Nanobody substitutions against a Streptomyces peptidoglycan-binding protein

The target was a peptidoglycan-binding protein from an unclassified Streptomyces, possibly a single domain of it: MLSVGSRGPDVVDLQQRLQGIGLYTGAADGYFDVSLQTALRRYQTARNIPQEDGAYGPLTRVVLTAETG

Starting nanobody, numbered sequentially along the chain: EVQLVESGGGLVQPGGSLRLSCAASGYTFSKMILGWYRQAPGKGREFVAAIASPSNAEYADSVKGRFTISRDNSKNTVYLQMNSLRAEDTAVYYCAAYEIGLPLTSYWGQGTQVTVSS

The two are predicted to dock like this:
């Protein structure tokens, strides 16, 4: 699970996927900050994923990866 | 209307295995994300596993390495292979389906009981 303060290549992948669907406008720098959390919450709200609010957990990962391919 | 029917639950000893099945009807299966949740007595519903494709599946940490989710689009069926079962896996297991690209409308089955007891 990734959340605010997480770092690394999994965060880069998340940032790039959210950039690709227009929800994240920051750099894909591998640092999970509040702007990434905000973008992730917008995605989760739009897809009705209430369980992982602002954290990149297994359900959000499956859904986002399926959508962004 | 999407309908989901679980089967394969039962009583099993610790260390044993069960395979759950969930058959979907009423519509095209291939664009859905499929998952398993469970609910033990007195607890909230807990994520177990979800799958979109053979290369896109995720698991709760508590079941990683023991449970495997898979899908057969030709039979409109999702499976949960449960190995090395423990007492804490005792729960009602629910199949869930989510449609990609829309607000996720979750479709749920009625559940199948899994009991792990010696």

All structures and binding effects described here were computed predictions, not measurements.

The first design combined A50->L and N56->A in the nanobody's CDR2. A50 had rested against target V62, while N56 had contacted target V62 and T65 and hydrogen-bonded to the V62 backbone. The pair was predicted to be deleterious relative to the starting design, which remained the current lead. No reliable binding arrangement emerged. Alanine could not supply asparagine's hydrogen bond, and leucine may have crowded V62.

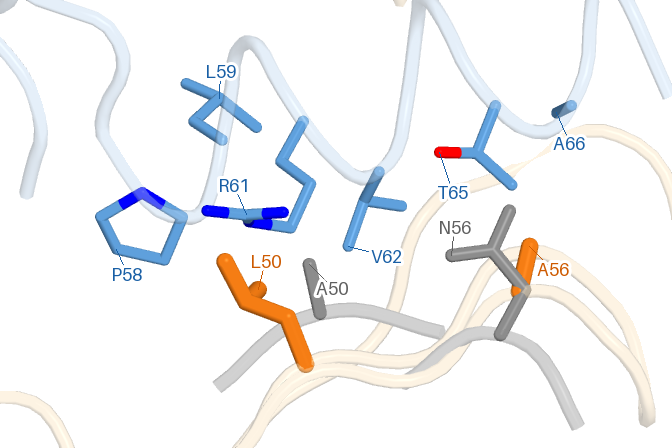
A50->L and N56->A near target P58, L59, R61, V62, T65 and A66, with old side chains gray, new ones orange and target residues blue. These views use one predicted model apiece and draw its polar contacts as dashes; some don't hold up in repeat predictions, and the text doesn't count them.

Next came E58->R in CDR2 and G101->L in CDR3. E58 had lain against target P58, R61 and V62, forming a salt bridge with R61; G101 had only grazed target R47. These substitutions were expected to reduce affinity. The complex could not be modelled with confidence, plausibly because a positive charge now faced R61.

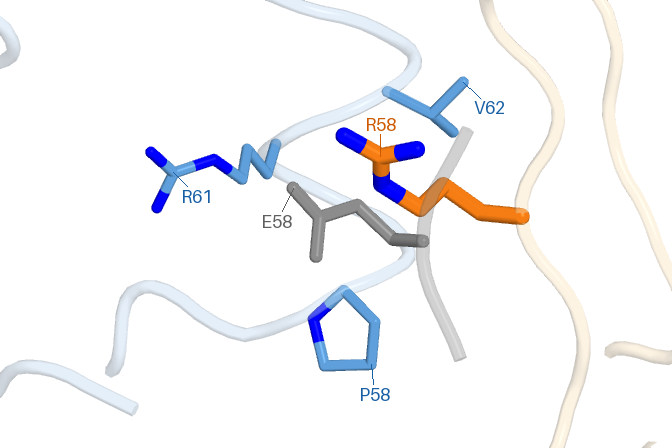
E58->R beside target P58, R61 and V62.

I33->K in CDR1 was paired with L102->A in CDR3. I33 had contacted target V63 and A66, and L102 had brushed target R47. The prediction was strongly deleterious. The nanobody's placement became uncertain, and burying a charged lysine against a nonpolar patch seemed the likelier cause.

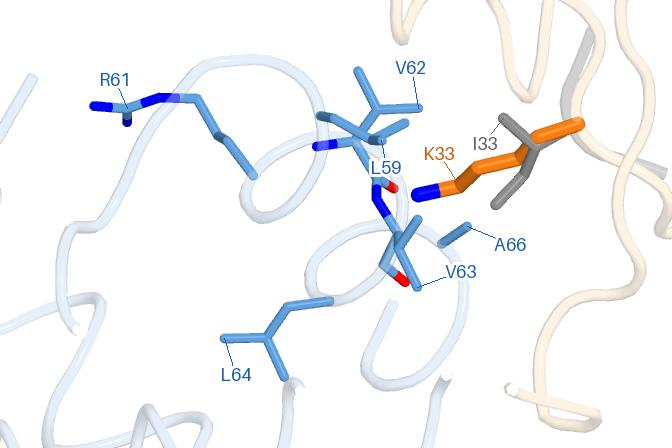
I33->K overlaid on the earlier design's pose, with target L59, R61, V62, V63, L64 and A66.

L102->P alone replaced the leucine that lightly touched target R47. It was predicted to be neutral and was not kept. Proline grazed target A46, and nanobody Y98 gained contact with target L59, while nanobody I100 lost target A66 and E67. Gains and losses may have cancelled.

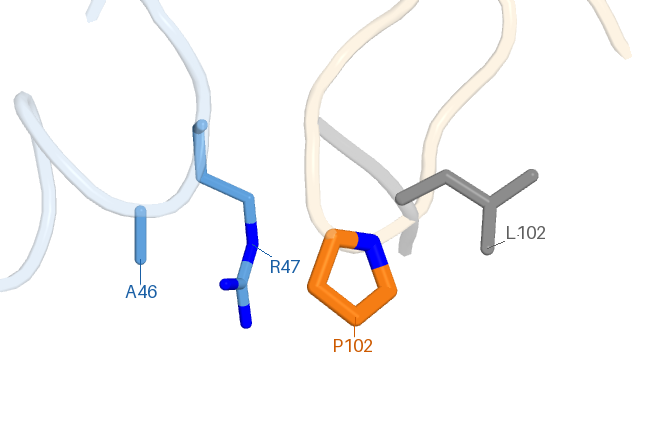
L102->P beside target A46 and R47.

L104->G removed a CDR3 side chain that had rested on target R47 and I49, at a position whose backbone hydrogen-bonded to the R47 backbone and to N48. This was expected to enhance affinity, and the design became the current lead. Glycine kept those hydrogen bonds, nanobody Y98 gained one to the R47 backbone, and nanobody L102 settled against target A46 and R47. Less bulk probably let the loop fit more closely.

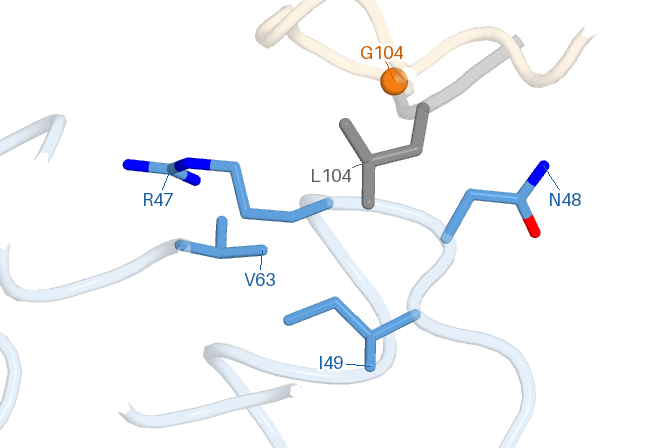
L104->G with target R47, N48, I49 and V63.

On this background came A50->G, E58->L and, in CDR3, P103->A. A50 had contacted target V62, E58 had paired with target R61, and P103 had leaned on target N48. A large reduction in affinity was expected. No dependable model of the complex resulted. Leucine could not form the salt bridge, though added flexibility at the other positions may also have mattered.

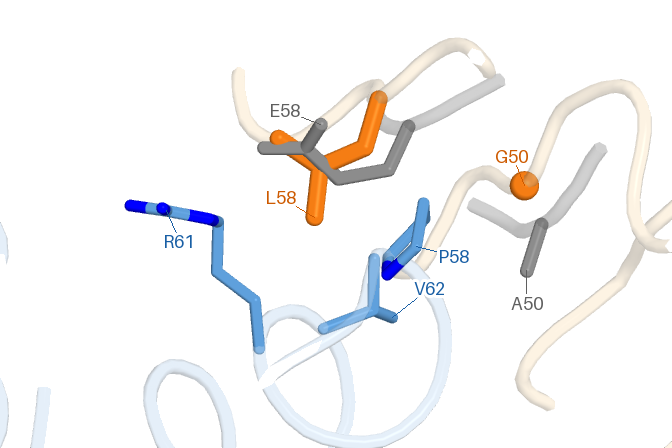
E58->L and A50->G near target P58, R61 and V62.

The next design introduced aromatic rings through I51->F in CDR2 and G101->Y. I51 had scarcely reached target V62, and G101 had skimmed target A46 and R47. Together they were predicted to be strongly deleterious. The binding arrangement was unresolved. The old, marginal contacts offered little explanation, although larger side chains might have distorted the loops.

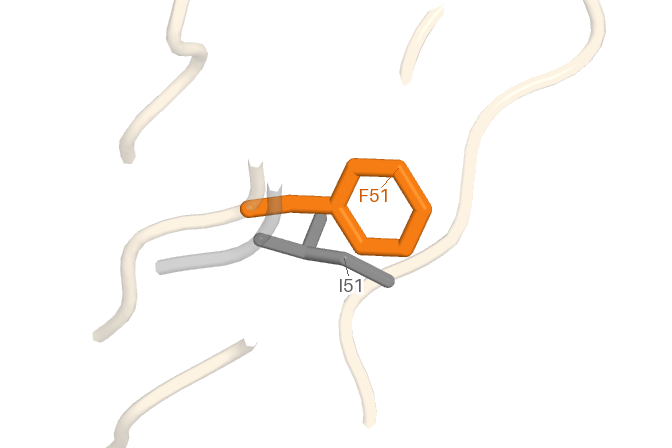
I51->F, with no target residue close enough to be drawn.

M32->L in CDR1 and T105->K in CDR3 replaced residues with no consistent target contact. The pair was predicted to be beneficial and was carried into the current lead. Neither new residue engaged the target steadily, and nanobody A50 loosened from target V62, so the contacts did not explain the gain.

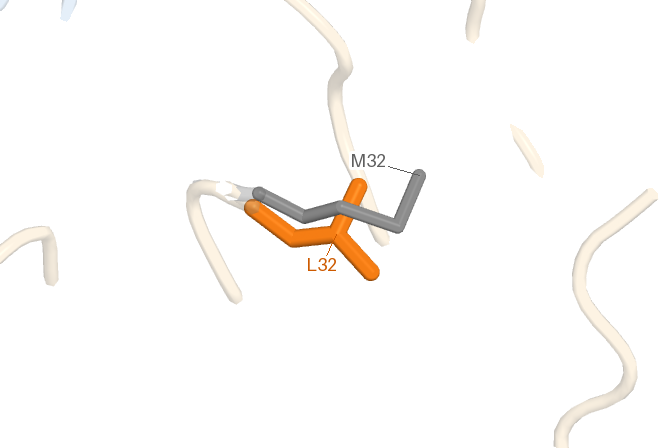
M32->L, with no target residue within drawing range.

I33->V was then combined with Y59->F in CDR2 and Y98->G in CDR3. I33 had contacted target V62 and V63, Y59 had grazed target P58, and Y98 had touched target V63 and hydrogen-bonded to the R47 backbone. Affinity was expected to fall sharply. G98 made no steady contact, V33 only light ones, and F59 still grazed P58. Nanobody R45 and G104 lost backbone hydrogen bonds to target Q51 and R47, respectively, although new bonds formed elsewhere. Removing the ring at 98 probably left a gap.

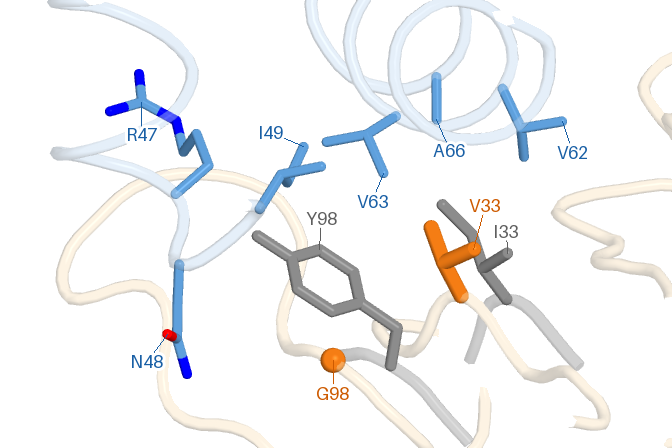
I33->V and Y98->G with target R47, N48, I49, V62, V63 and A66.

A50->W, I51->T and E58->I altered CDR2 together. A50 had lightly touched target L59 and V62, I51 had brushed V62, and E58 had held the salt bridge to target R61. This combination was predicted to be highly deleterious. Tryptophan covered target P58, L59 and V62, but the salt bridge disappeared, as did nanobody N56's hold on V62 and R45's bond to target Q51. Added nonpolar contact apparently could not replace these interactions.

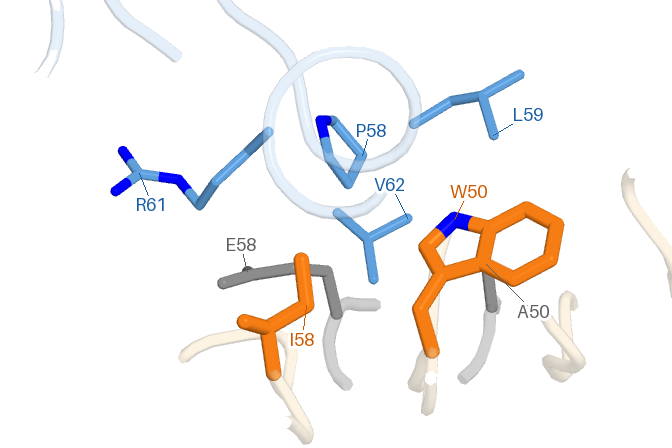
E58->I and A50->W with target P58, L59, R61 and V62.

Another design joined A52->S in CDR2 to I100->V and L102->P in CDR3. A52 had skimmed target V62 and A66, I100 had rested on target A66 and E67, and L102 on target A46 and R47. It was expected to reduce affinity greatly. Serine changed little, but V100 and P102 retained only faint contacts, and the backbone bonds of nanobody R45 to target Q51 and G104 to target R47 were lost. The shorter CDR3 side chains may have loosened the loop.

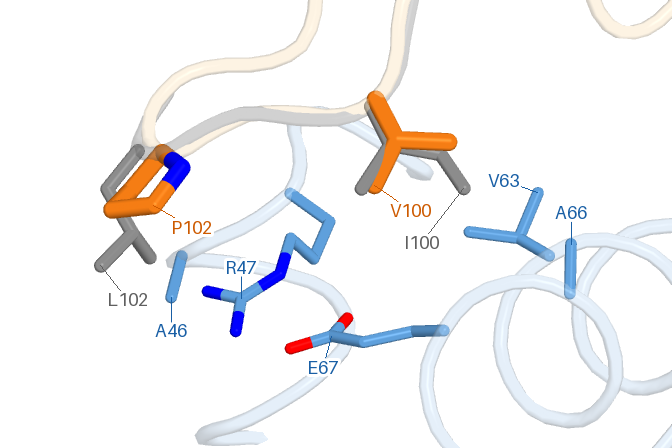
I100->V and L102->P with target A46, R47, V63, A66 and E67.

E58->D, I100->T and P103->A followed. E58 had contacted target P58, R61 and V62, I100 target A66 and E67, and P103, faintly, target A46, R47 and N48. The set was predicted to be deleterious. Aspartate preserved the salt bridge but no longer reached V62, while T100 and A103 had no steady contacts. Keeping the charge seemed insufficient when surrounding nonpolar contact was lost.

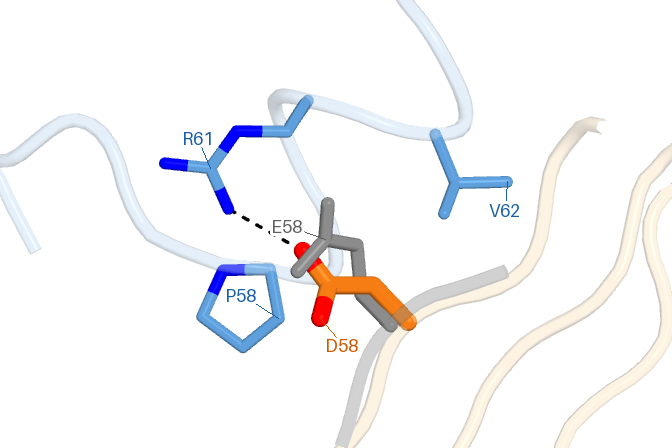
E58->D beside target P58, R61 and V62.

S53->A in CDR2 accompanied Y98->F and E99->V in CDR3. Only Y98 had steadily engaged the target, touching V63 and hydrogen-bonding to the R47 backbone. The design was expected to enhance affinity greatly and became the current lead. F98 lay against target P50 and L59, and nanobody G104's backbone bond shifted from target R47 to A46; A53 and V99 made no steady contact. A ring without a hydroxyl may have suited this nonpolar spot, but no substitution could be credited alone.

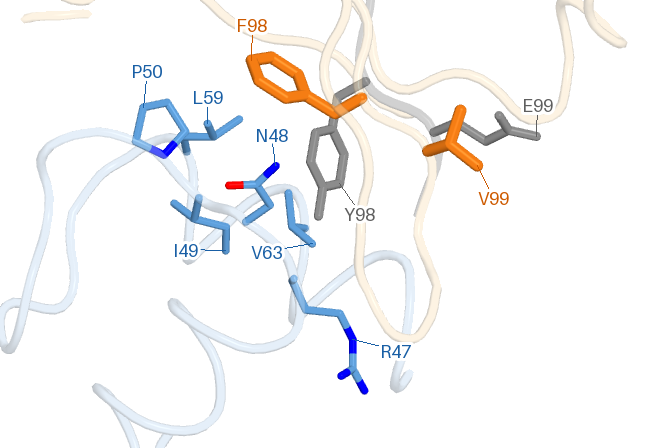
Y98->F and E99->V with target R47, N48, I49, P50, L59 and V63.

I100->L and K105->N were tried next. I100 had contacted target A66 and E67, and K105 had brushed target R47 and N48. Affinity was expected to decrease. Leucine kept E67 but lost A66, and asparagine had no consistent partner. Isoleucine's shape may have fitted better, though the change at 105 could have contributed.

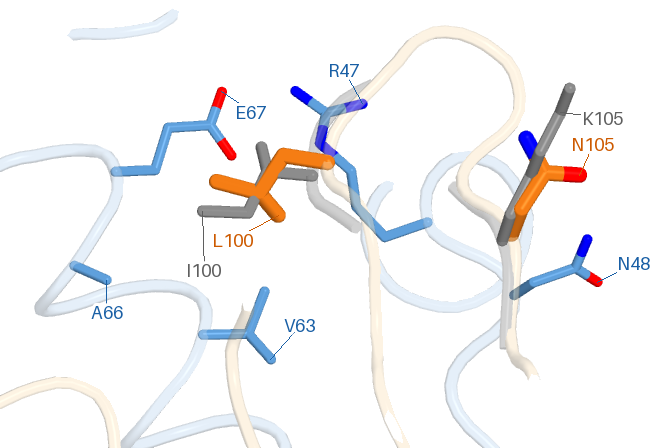
I100->L and K105->N with target R47, N48, V63, A66 and E67.

I33->V returned, now with K105->H. I33 had rested on target V63, and K105 had grazed target R47 and N48. This pair was predicted to be beneficial, giving a new current lead. V33 contacted target V62 and V63, while H105 only brushed N48. Nanobody Y37 and A50 gained contact with target P50 and V62, respectively, and nanobody S106 hydrogen-bonded to N48, although G104's bond to target A46 was lost. The nanobody may have seated more snugly, suggesting that valine's earlier result reflected its companion substitutions.

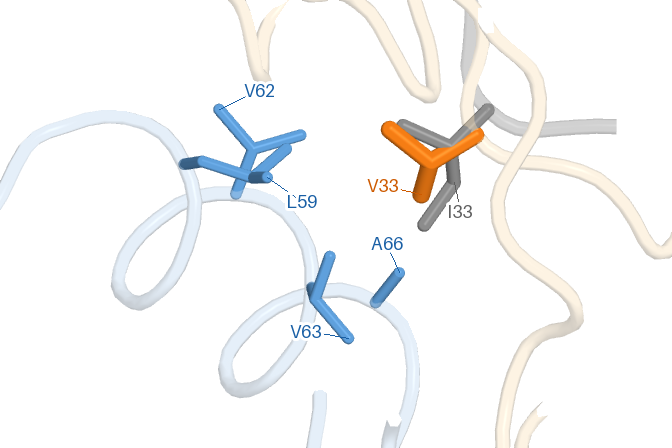
I33->V with target L59, V62, V63 and A66.

A57->T in CDR2 was combined with L102->F and G104->R. A57 had skimmed target V62, L102 had leaned on target R47, and G104 had lightly touched target A46, R47 and N48. The predicted effect was strongly deleterious. T57 still skimmed V62, F102 lost steady contact, and R104 only grazed A46. Bulk may have displaced the loop, and arginine may have been repelled by R47.

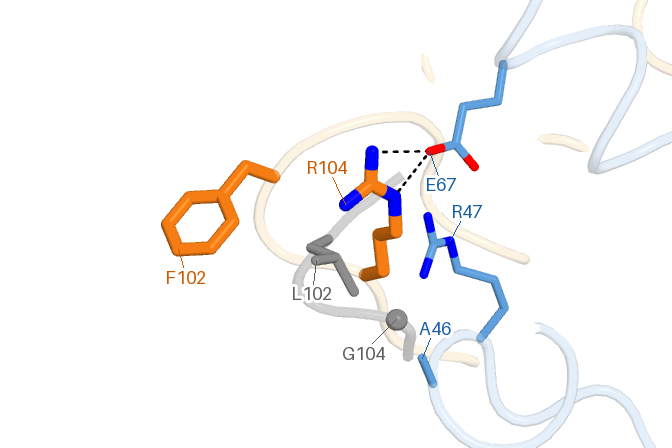
G104->R and L102->F with target A46, R47 and E67.

The best design overall carried M32->L, I33->V, S53->A, Y98->F, E99->V, L104->G and T105->H. Its interface was modelled with confidence, and it was expected to enhance affinity greatly over the start.

Final sequence: EVQLVESGGGLVQPGGSLRLSCAASGYTFSKLVLGWYRQAPGKGREFVAAIAAPSNAEYADSVKGRFTISRDNSKNTVYLQMNSLRAEDTAVYYCAAFVIGLPGHSYWGQGTQVTVSS

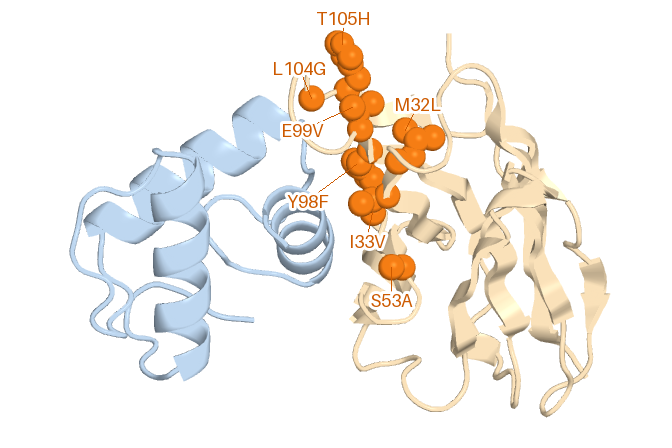
The whole final complex, with the target pale blue, the nanobody pale orange and side chains differing from the start as orange spheres.

The predictions favored nonpolar cover for the target's helical P58, L59, V62, V63 and A66 and its loop residue P50. The nanobody supplied this through a branched aliphatic residue at 33, a small alanine at 50, phenylalanine at 98, isoleucine at 100, and framework Y37, F47 and W108. Favored polar interactions were nanobody E58's salt bridge with target R61 and hydrogen bonds from nanobody N56 to the target V62 backbone, S106 to target N48, and the R45 backbone to target Q51. Beside target R47, the predictions preferred leucine at nanobody position 102 and glycine at 104.

They disfavored designs that placed a charge at nanobody position 33, replaced A50, E58 or I100, removed the ring at 98, or added bulk at 101 or 104. These cautions came largely from combined substitutions, so each individual preference remained an inference.